# Nanobody substitutions around a glutamate of a Brochothrix transcriptional antiterminator

A glutamate stands out at this mostly helical site on a transcriptional antiterminator from Brochothrix. With an asparagine, a histidine and an arginine, it forms a polar cluster between hydrophobic patches.

Target sequence: MILPIDAQMIIDESEDRERTAEVVAHTLALMSVQAIVPTEIQVVVLTNHLNEMVKRARLSEKMMTIDPSMFSDVSSESLALATEVVQMIGNLPEDELYLLSIHFETAKYN

Starting nanobody: EVQLVESGGGLVQPGGSLRLSCAASGFPIILLYMSWVRQAPGKGLEWIGRISYYGSTTYNPSLKSLVTISRDNSKNTLYLQMNSLRAEDTATYYCATNYSGSPPFDDANYWGQGTTVTVSS

Modelled complex:
Amino acid sequence: MILPIDAQMIIDESEDRERTAEVVAHTLALMSVQAIVPTEIQVVVLTNHLNEMVKRARLSEKMMTIDPSMFSDVSSESLALATEVVQMIGNLPEDELYLLSIHFETAKYN
Amino acid sequence: EVQLVESGGGLVQPGGSLRLSCAASGFPIILLYMSWVRQAPGKGLEWIGRISYYGSTTYNPSLKSLVTISRDNSKNTLYLQMNSLRAEDTATYYCATNYSGSPPFDDANYWGQGTTVTVSS
């Protein structure tokens, strides 16, 4: 699968290049199984977010607290995909799933 | 394609306040790093501040006491509140975004057309 140029650049310049590449590939495969087809810009933004999550996991950094009630309209499908990706990365607060799920929810309606 | 349209500029007296808006379309701003940048007549670009996709704000230290950046994700709109305006705040104000957290004046991917604020007595 060929990534958009900007997404590949994010991976190539990552401090966590191999791990980010692995997480991006896995995430895109999960989306494909669910027939979610992201646009090129959606892939680039998702790749950046995944790279930052991998970095936060490595550095044990904590993202700001998330209010789950703001995400009540996100489908259970998108939340489940996000949960699986957060668990794959590891060493992240579960709260990371909420913002990540918006990537999947947005792409569902392409 | 992300599209950004600023509004809310105009003529204001010294000491006044304005709230600028940046309406975004084509992508949900909750997923983006968003910045405000200004350019005074005959000057270079000056970064004002940034809001991250997770809601954290960072400001140019010289402007921090005068400005507040916020957003309304349901309206897909970024805001800049400016208070105690002075003649030197006369400028064209832009919202901008890129895919990373880098300041947008170096490598912003998308820029609005700008809205002009004139502070004059």

Numbering runs sequentially along each chain, without an antibody scheme. All structures and binding changes here are computed predictions, not measurements.

At the start, that glutamate, Glu52, hydrogen-bonds to the nanobody's Tyr33 and Tyr53, in the binding loops CDR1 and CDR2. Each design modifies the template, meaning the best design so far, and substitutions always belong to the binder.

## F27R and Y54D

F27R with Y54D makes the modelled interaction much weaker. In the template, binder Phe27 lies against target Ile41, Gln42 and Val45, while binder Tyr54 meets the loop residues Met63 and Met64. Charged groups probably suit these largely nonpolar surfaces poorly, but the variant cannot be placed reliably.

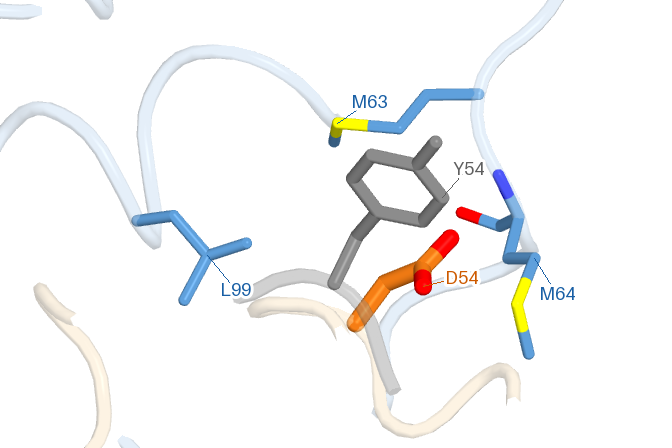
Y54D overlaid on the template's pose, with the old side chain gray, the new one orange, and target Met63, Met64 and Leu99 blue. Throughout, dashed lines are the polar contacts of just the one model drawn; the description keeps to bonds found in a majority of the models.

## Y53H and Y54F

With Y53H and Y54F, the predicted interaction weakens sharply. Binder His53 keeps target His49 and the hydrogen bond to Glu52, but loses Leu99 and the bond to Arg56. Binder Phe54 spreads onto His49, Arg56 and Leu99, so broader contact at one position does not guarantee a better design.

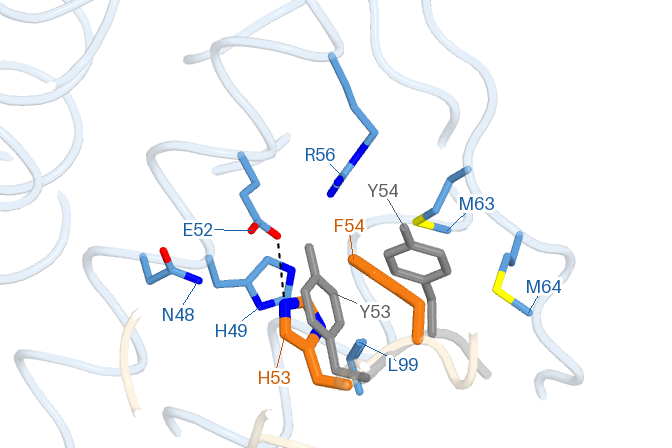
Y53H and Y54F near target His49, Glu52, Arg56 and Met63.

## L31H and S56M

L31H plus S56M gives a far weaker modelled interaction. The template's Leu31 rests against target Ile102 and His103, whereas its Ser56 only grazes Met64. A polar histidine may disrupt the leucine's packing, though no dependable pose emerges to show this.

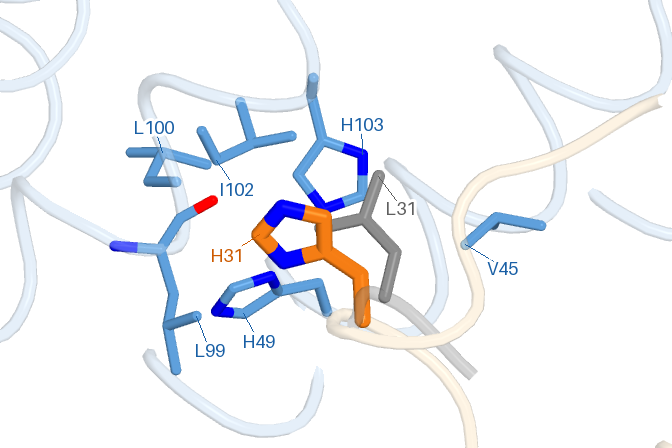
L31H overlaid on the template's pose, near target Leu99, Ile102 and His103.

## L31Y and Y33W

Combining L31Y and Y33W greatly weakens the computed interaction and leaves the binding geometry uncertain. Tyrosine may crowd target Ile102 and His103, where leucine fits. Tryptophan, meanwhile, lacks the hydroxyl that binder Tyr33 can offer Glu52.

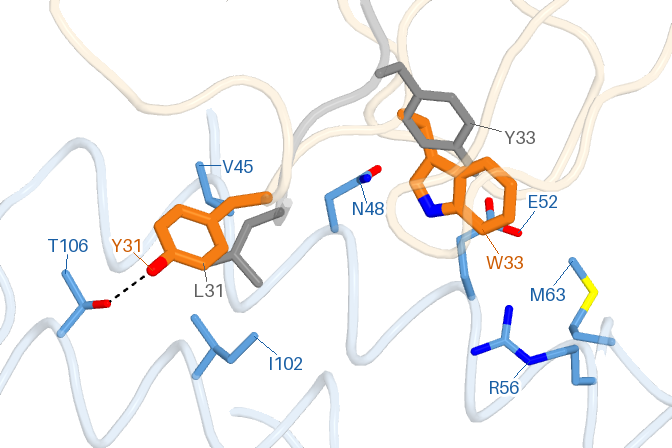
L31Y and Y33W with target Val45, Glu52 and Ile102.

## Y99F and S100Y

Y99F and S100Y strengthen the modelled interaction, and this design becomes the template. In CDR3, Phe99 retains target Ile41, Val44 and Val45 but loses a backbone hydrogen bond to Asn48. Where binder Ser100 only brushes Asn48, Tyr100 reaches target Met9 and Ile10. The added hydrophobic contact plausibly helps, although neither substitution is tested alone.

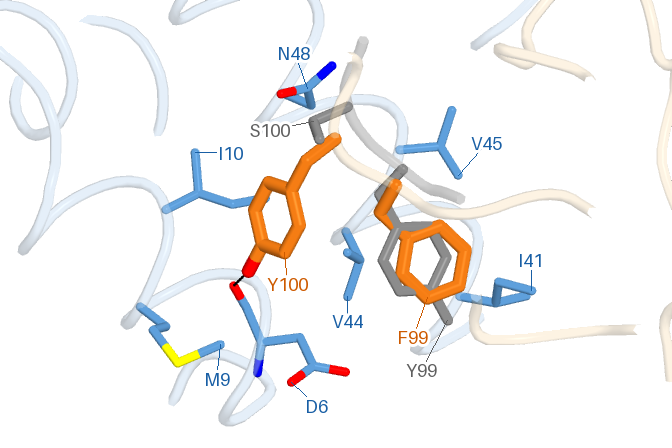
Y99F and S100Y beside target Met9, Ile10, Ile41 and Val44.

## F27W and P28T

The predicted interaction becomes much weaker with F27W and P28T. Tryptophan may be too bulky for binder Phe27's place on target Ile41, Gln42 and Val45. Replacing binder Pro28, which touches Thr106, could also loosen CDR1, since proline restricts the backbone. Without a reliable pose, both ideas remain conjecture.

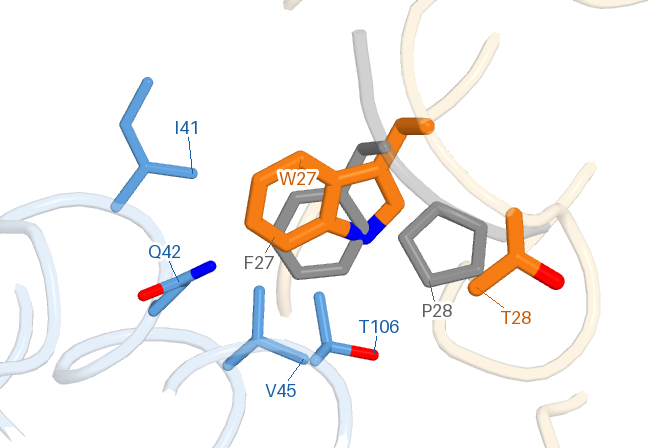
F27W and P28T with target Ile41, Gln42, Val45 and Thr106.

## Y54F and G55Y

Pairing Y54F with G55Y weakens the modelled interaction. Binder Phe54 still meets target Met63, and Tyr55 reaches Met70, whereas glycine only skims Met64. However, binder Tyr53 loses its packing against Glu52 and its hydrogen bond to Arg56, suggesting that the pair disturbs its neighbor.

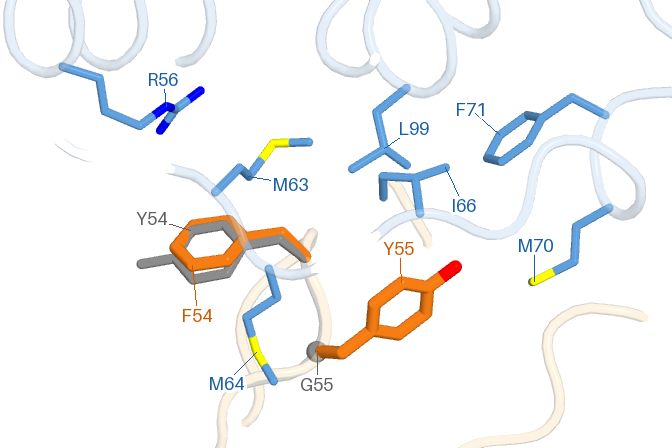
Y54F and G55Y near target Arg56, Met63 and Met70.

## F99S and Y110Q

F99S and Y110Q leave the computed interaction far weaker. Small, polar serine hardly reaches target Ile41, Val44 and Val45, which phenylalanine covers. Binder Tyr110 has only a marginal contact with Ile41 to lose, so the missing ring at 99 is the likelier cause.

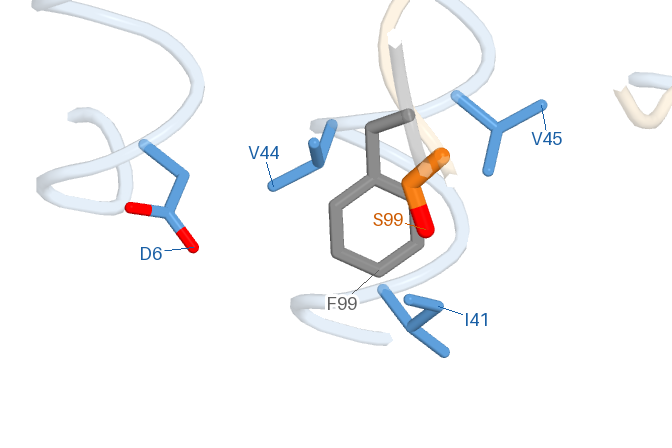
F99S opposite target Ile41, Val44 and Val45.

## Y53E and Y54T

A much weaker predicted interaction follows from Y53E and Y54T. Both new side chains make only glancing contacts, giving up the tyrosines' hold on target His49, Glu52, Arg56 and Met63. Binder Tyr33 loses Glu52 too. Lost bulk and repulsion between the glutamates may both contribute.

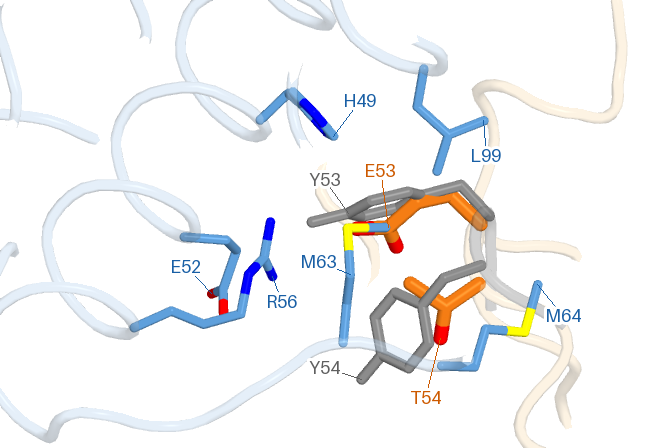
Y53E and Y54T facing target His49, Glu52, Arg56 and Met63.

## Y33R and Y100T

Under Y33R and Y100T, the modelled interaction gets weaker. Binder Arg33 forms a salt bridge with target Glu52, while Thr100 trades Met9 and Ile10 for Asp6. Elsewhere, binder Leu32 leaves Val45 and binder Tyr53 loses its bond to Arg56. The charge pair apparently cannot repay these losses.

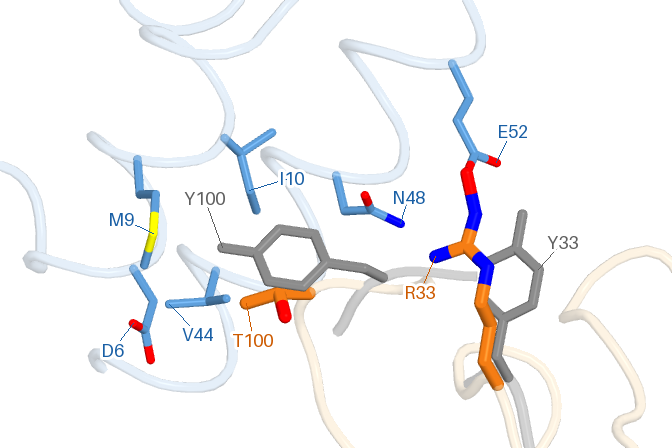
Y33R and Y100T with target Asp6, Met9, Ile10 and Glu52.

## L31F and G55K

L31F together with G55K weakens the predicted interaction severely, and no trustworthy pose results. A rigid ring may fit against target Ile102 and His103 less well than leucine does. Lysine could also strain CDR2 near target Met64, because glycine permits backbone angles that other residues resist.

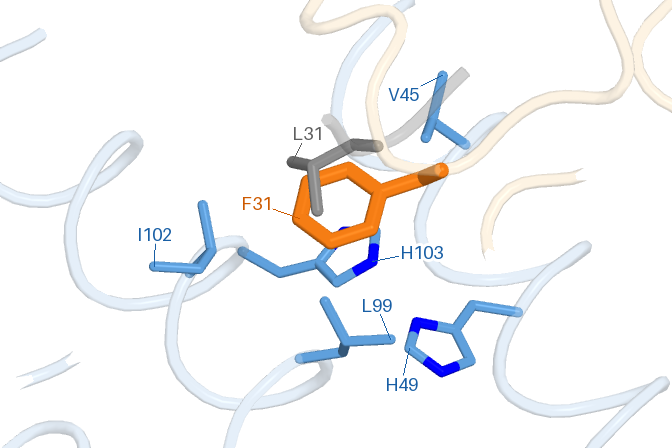
L31F near target Leu99, Ile102 and His103.

## P28T and F99S

With P28T and F99S, the computed interaction is far weaker. The binder gives up both the proline against target Thr106 and the ring over Ile41, Val44 and Val45, and its placement becomes uncertain. Each substitution has now fared badly with different partners, which is suggestive but isolates neither.

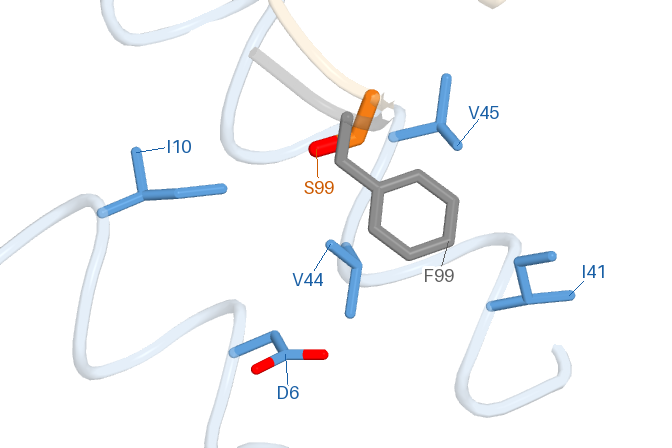
F99S overlaid on the template's pose, beside target Ile41, Val44 and Val45.

## I30V and F99I

I30V and F99I produce a weaker modelled interaction. Binder Ile30 sits against target Phe71 and Leu99, but the shorter valine merely brushes Leu99 and Ile102. Binder Ile99 gains a backbone hydrogen bond to Asn48 yet loses Val44, and its neighbor Tyr100 loses Met9. Reach and shape seem to matter alongside hydrophobicity.

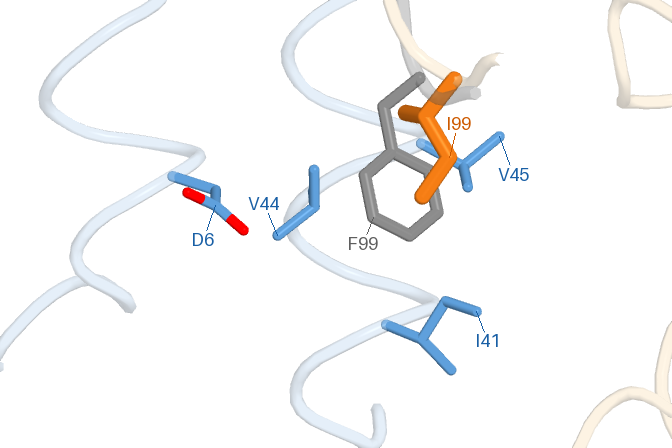
F99I next to target Ile41, Val44 and Val45.

## F99L and Y100N

The predicted interaction weakens with F99L and Y100N. Of phenylalanine's target partners, leucine keeps only Ile41. Asparagine replaces tyrosine's packing against Met9 and Ile10 with faint contacts to Ile10, Val44 and Asn48, so CDR3 probably buries less nonpolar surface.

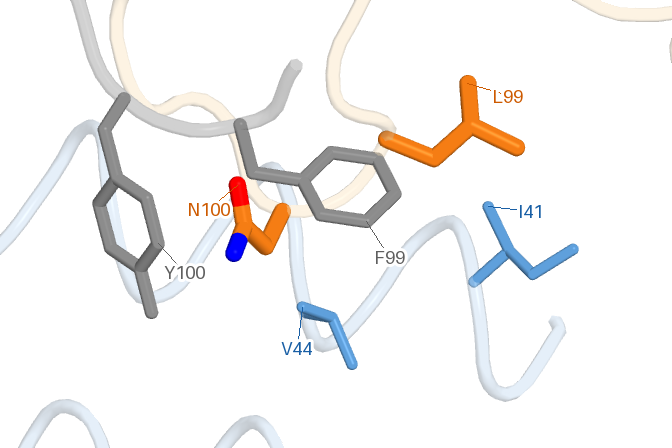
F99L and Y100N near target Ile41 and Val44, with the template overlaid on the new pose.

## Y53M and Y100N

Y53M with Y100N makes the modelled interaction stronger, and both carry forward. Binder Met53 lies against target His49 and Leu99, giving up tyrosine's hydrogen bonds to Glu52 and Arg56. Binder Tyr54 now makes those bonds, perhaps because flexible methionine leaves it room. Binder Asn100 retains Ile10 but not Met9. Y100N also appears in the preceding, weaker design, so its own effect is unclear.

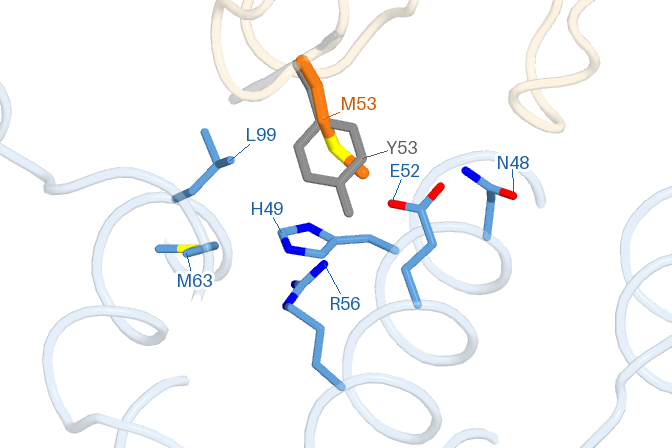
Y53M among target His49, Glu52, Arg56 and Leu99.

## L31Y and Y54A

Introducing L31Y and Y54A makes the computed interaction much weaker, with no reliable placement. Alanine cannot reproduce binder Tyr54's bonds to target Glu52 and Arg56, and offers little to Met63. Tyrosine may also overfill the space that binder Leu31 occupies among Leu99, Ile102 and His103.

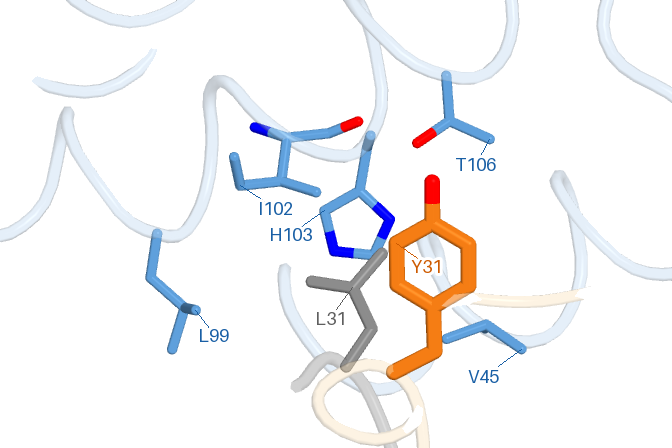
L31Y overlaid on the template's pose, near target Leu99, Ile102 and His103.

## M53R and F99Y

M53R and F99Y yield a stronger predicted interaction, and both are kept. Binder Arg53 preserves contact with target His49 and Leu99 while adding a salt bridge to Glu52 and a hydrogen bond to Asn48. Its nonpolar stem and charged tip plausibly suit this mixed surface. Binder Tyr99 keeps Val44 and exchanges Ile41 and Val45 for Asp6, while binder Asn100 gains a backbone hydrogen bond to Asn48. The improvement belongs to the pair.

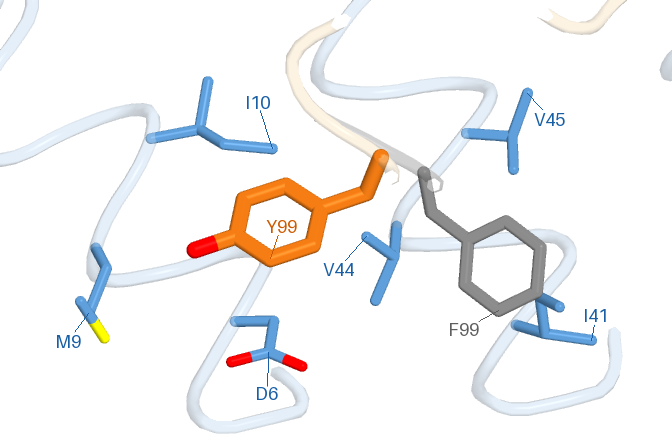
F99Y beside target Asp6, Ile41 and Val44.

## The resulting nanobody

This last design is the best overall, with a far stronger modelled interaction than the start.

Final sequence: EVQLVESGGGLVQPGGSLRLSCAASGFPIILLYMSWVRQAPGKGLEWIGRISRYGSTTYNPSLKSLVTISRDNSKNTLYLQMNSLRAEDTATYYCATNYNGSPPFDDANYWGQGTTVTVSS

Because position 99 returns to tyrosine, the net substitutions are Y53R and S100N. The interface is predicted with confidence, though real binding remains untested.

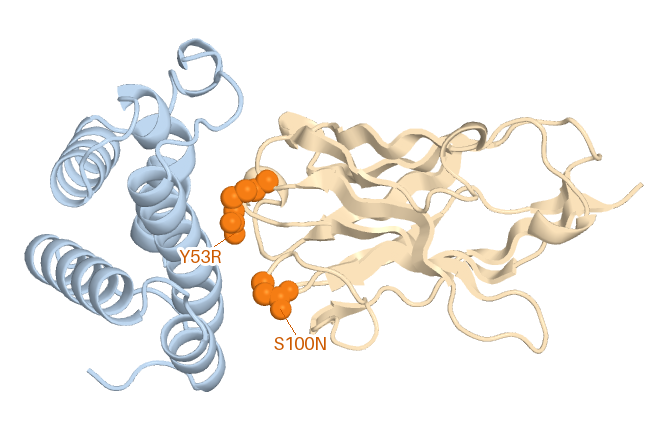
The final complex, with the target pale blue, the binder pale orange, and the side chains of Y53R and S100N as orange spheres.

## What this target wants

At the polar cluster, the predictions favor binder Arg53, Tyr33 and Tyr54 around target Glu52, with Tyr54 also bonding to Arg56. Methionine and tyrosine are workable at 53. Designs with histidine or glutamate there, or with either Tyr33 or Tyr54 replaced, are predicted to be weaker.

In CDR1, the predictions favor closely fitted hydrophobic side chains: Phe27 over target Ile41 and Val45, Pro28 at Thr106, Ile30 against Phe71 and Leu99, and Leu31 against Ile102 and His103. Rings at 31 consistently accompany large losses.

In CDR3, they favor phenylalanine or tyrosine at 99 beside target Val44, over serine or a branched aliphatic residue, while position 100 accommodates tyrosine or asparagine. Since every substitution comes with a partner, these preferences are inferences. Overall, the predictions disfavor charge on the hydrophobic patches and favor a long, positive side chain that reaches Glu52 while preserving the packing around it.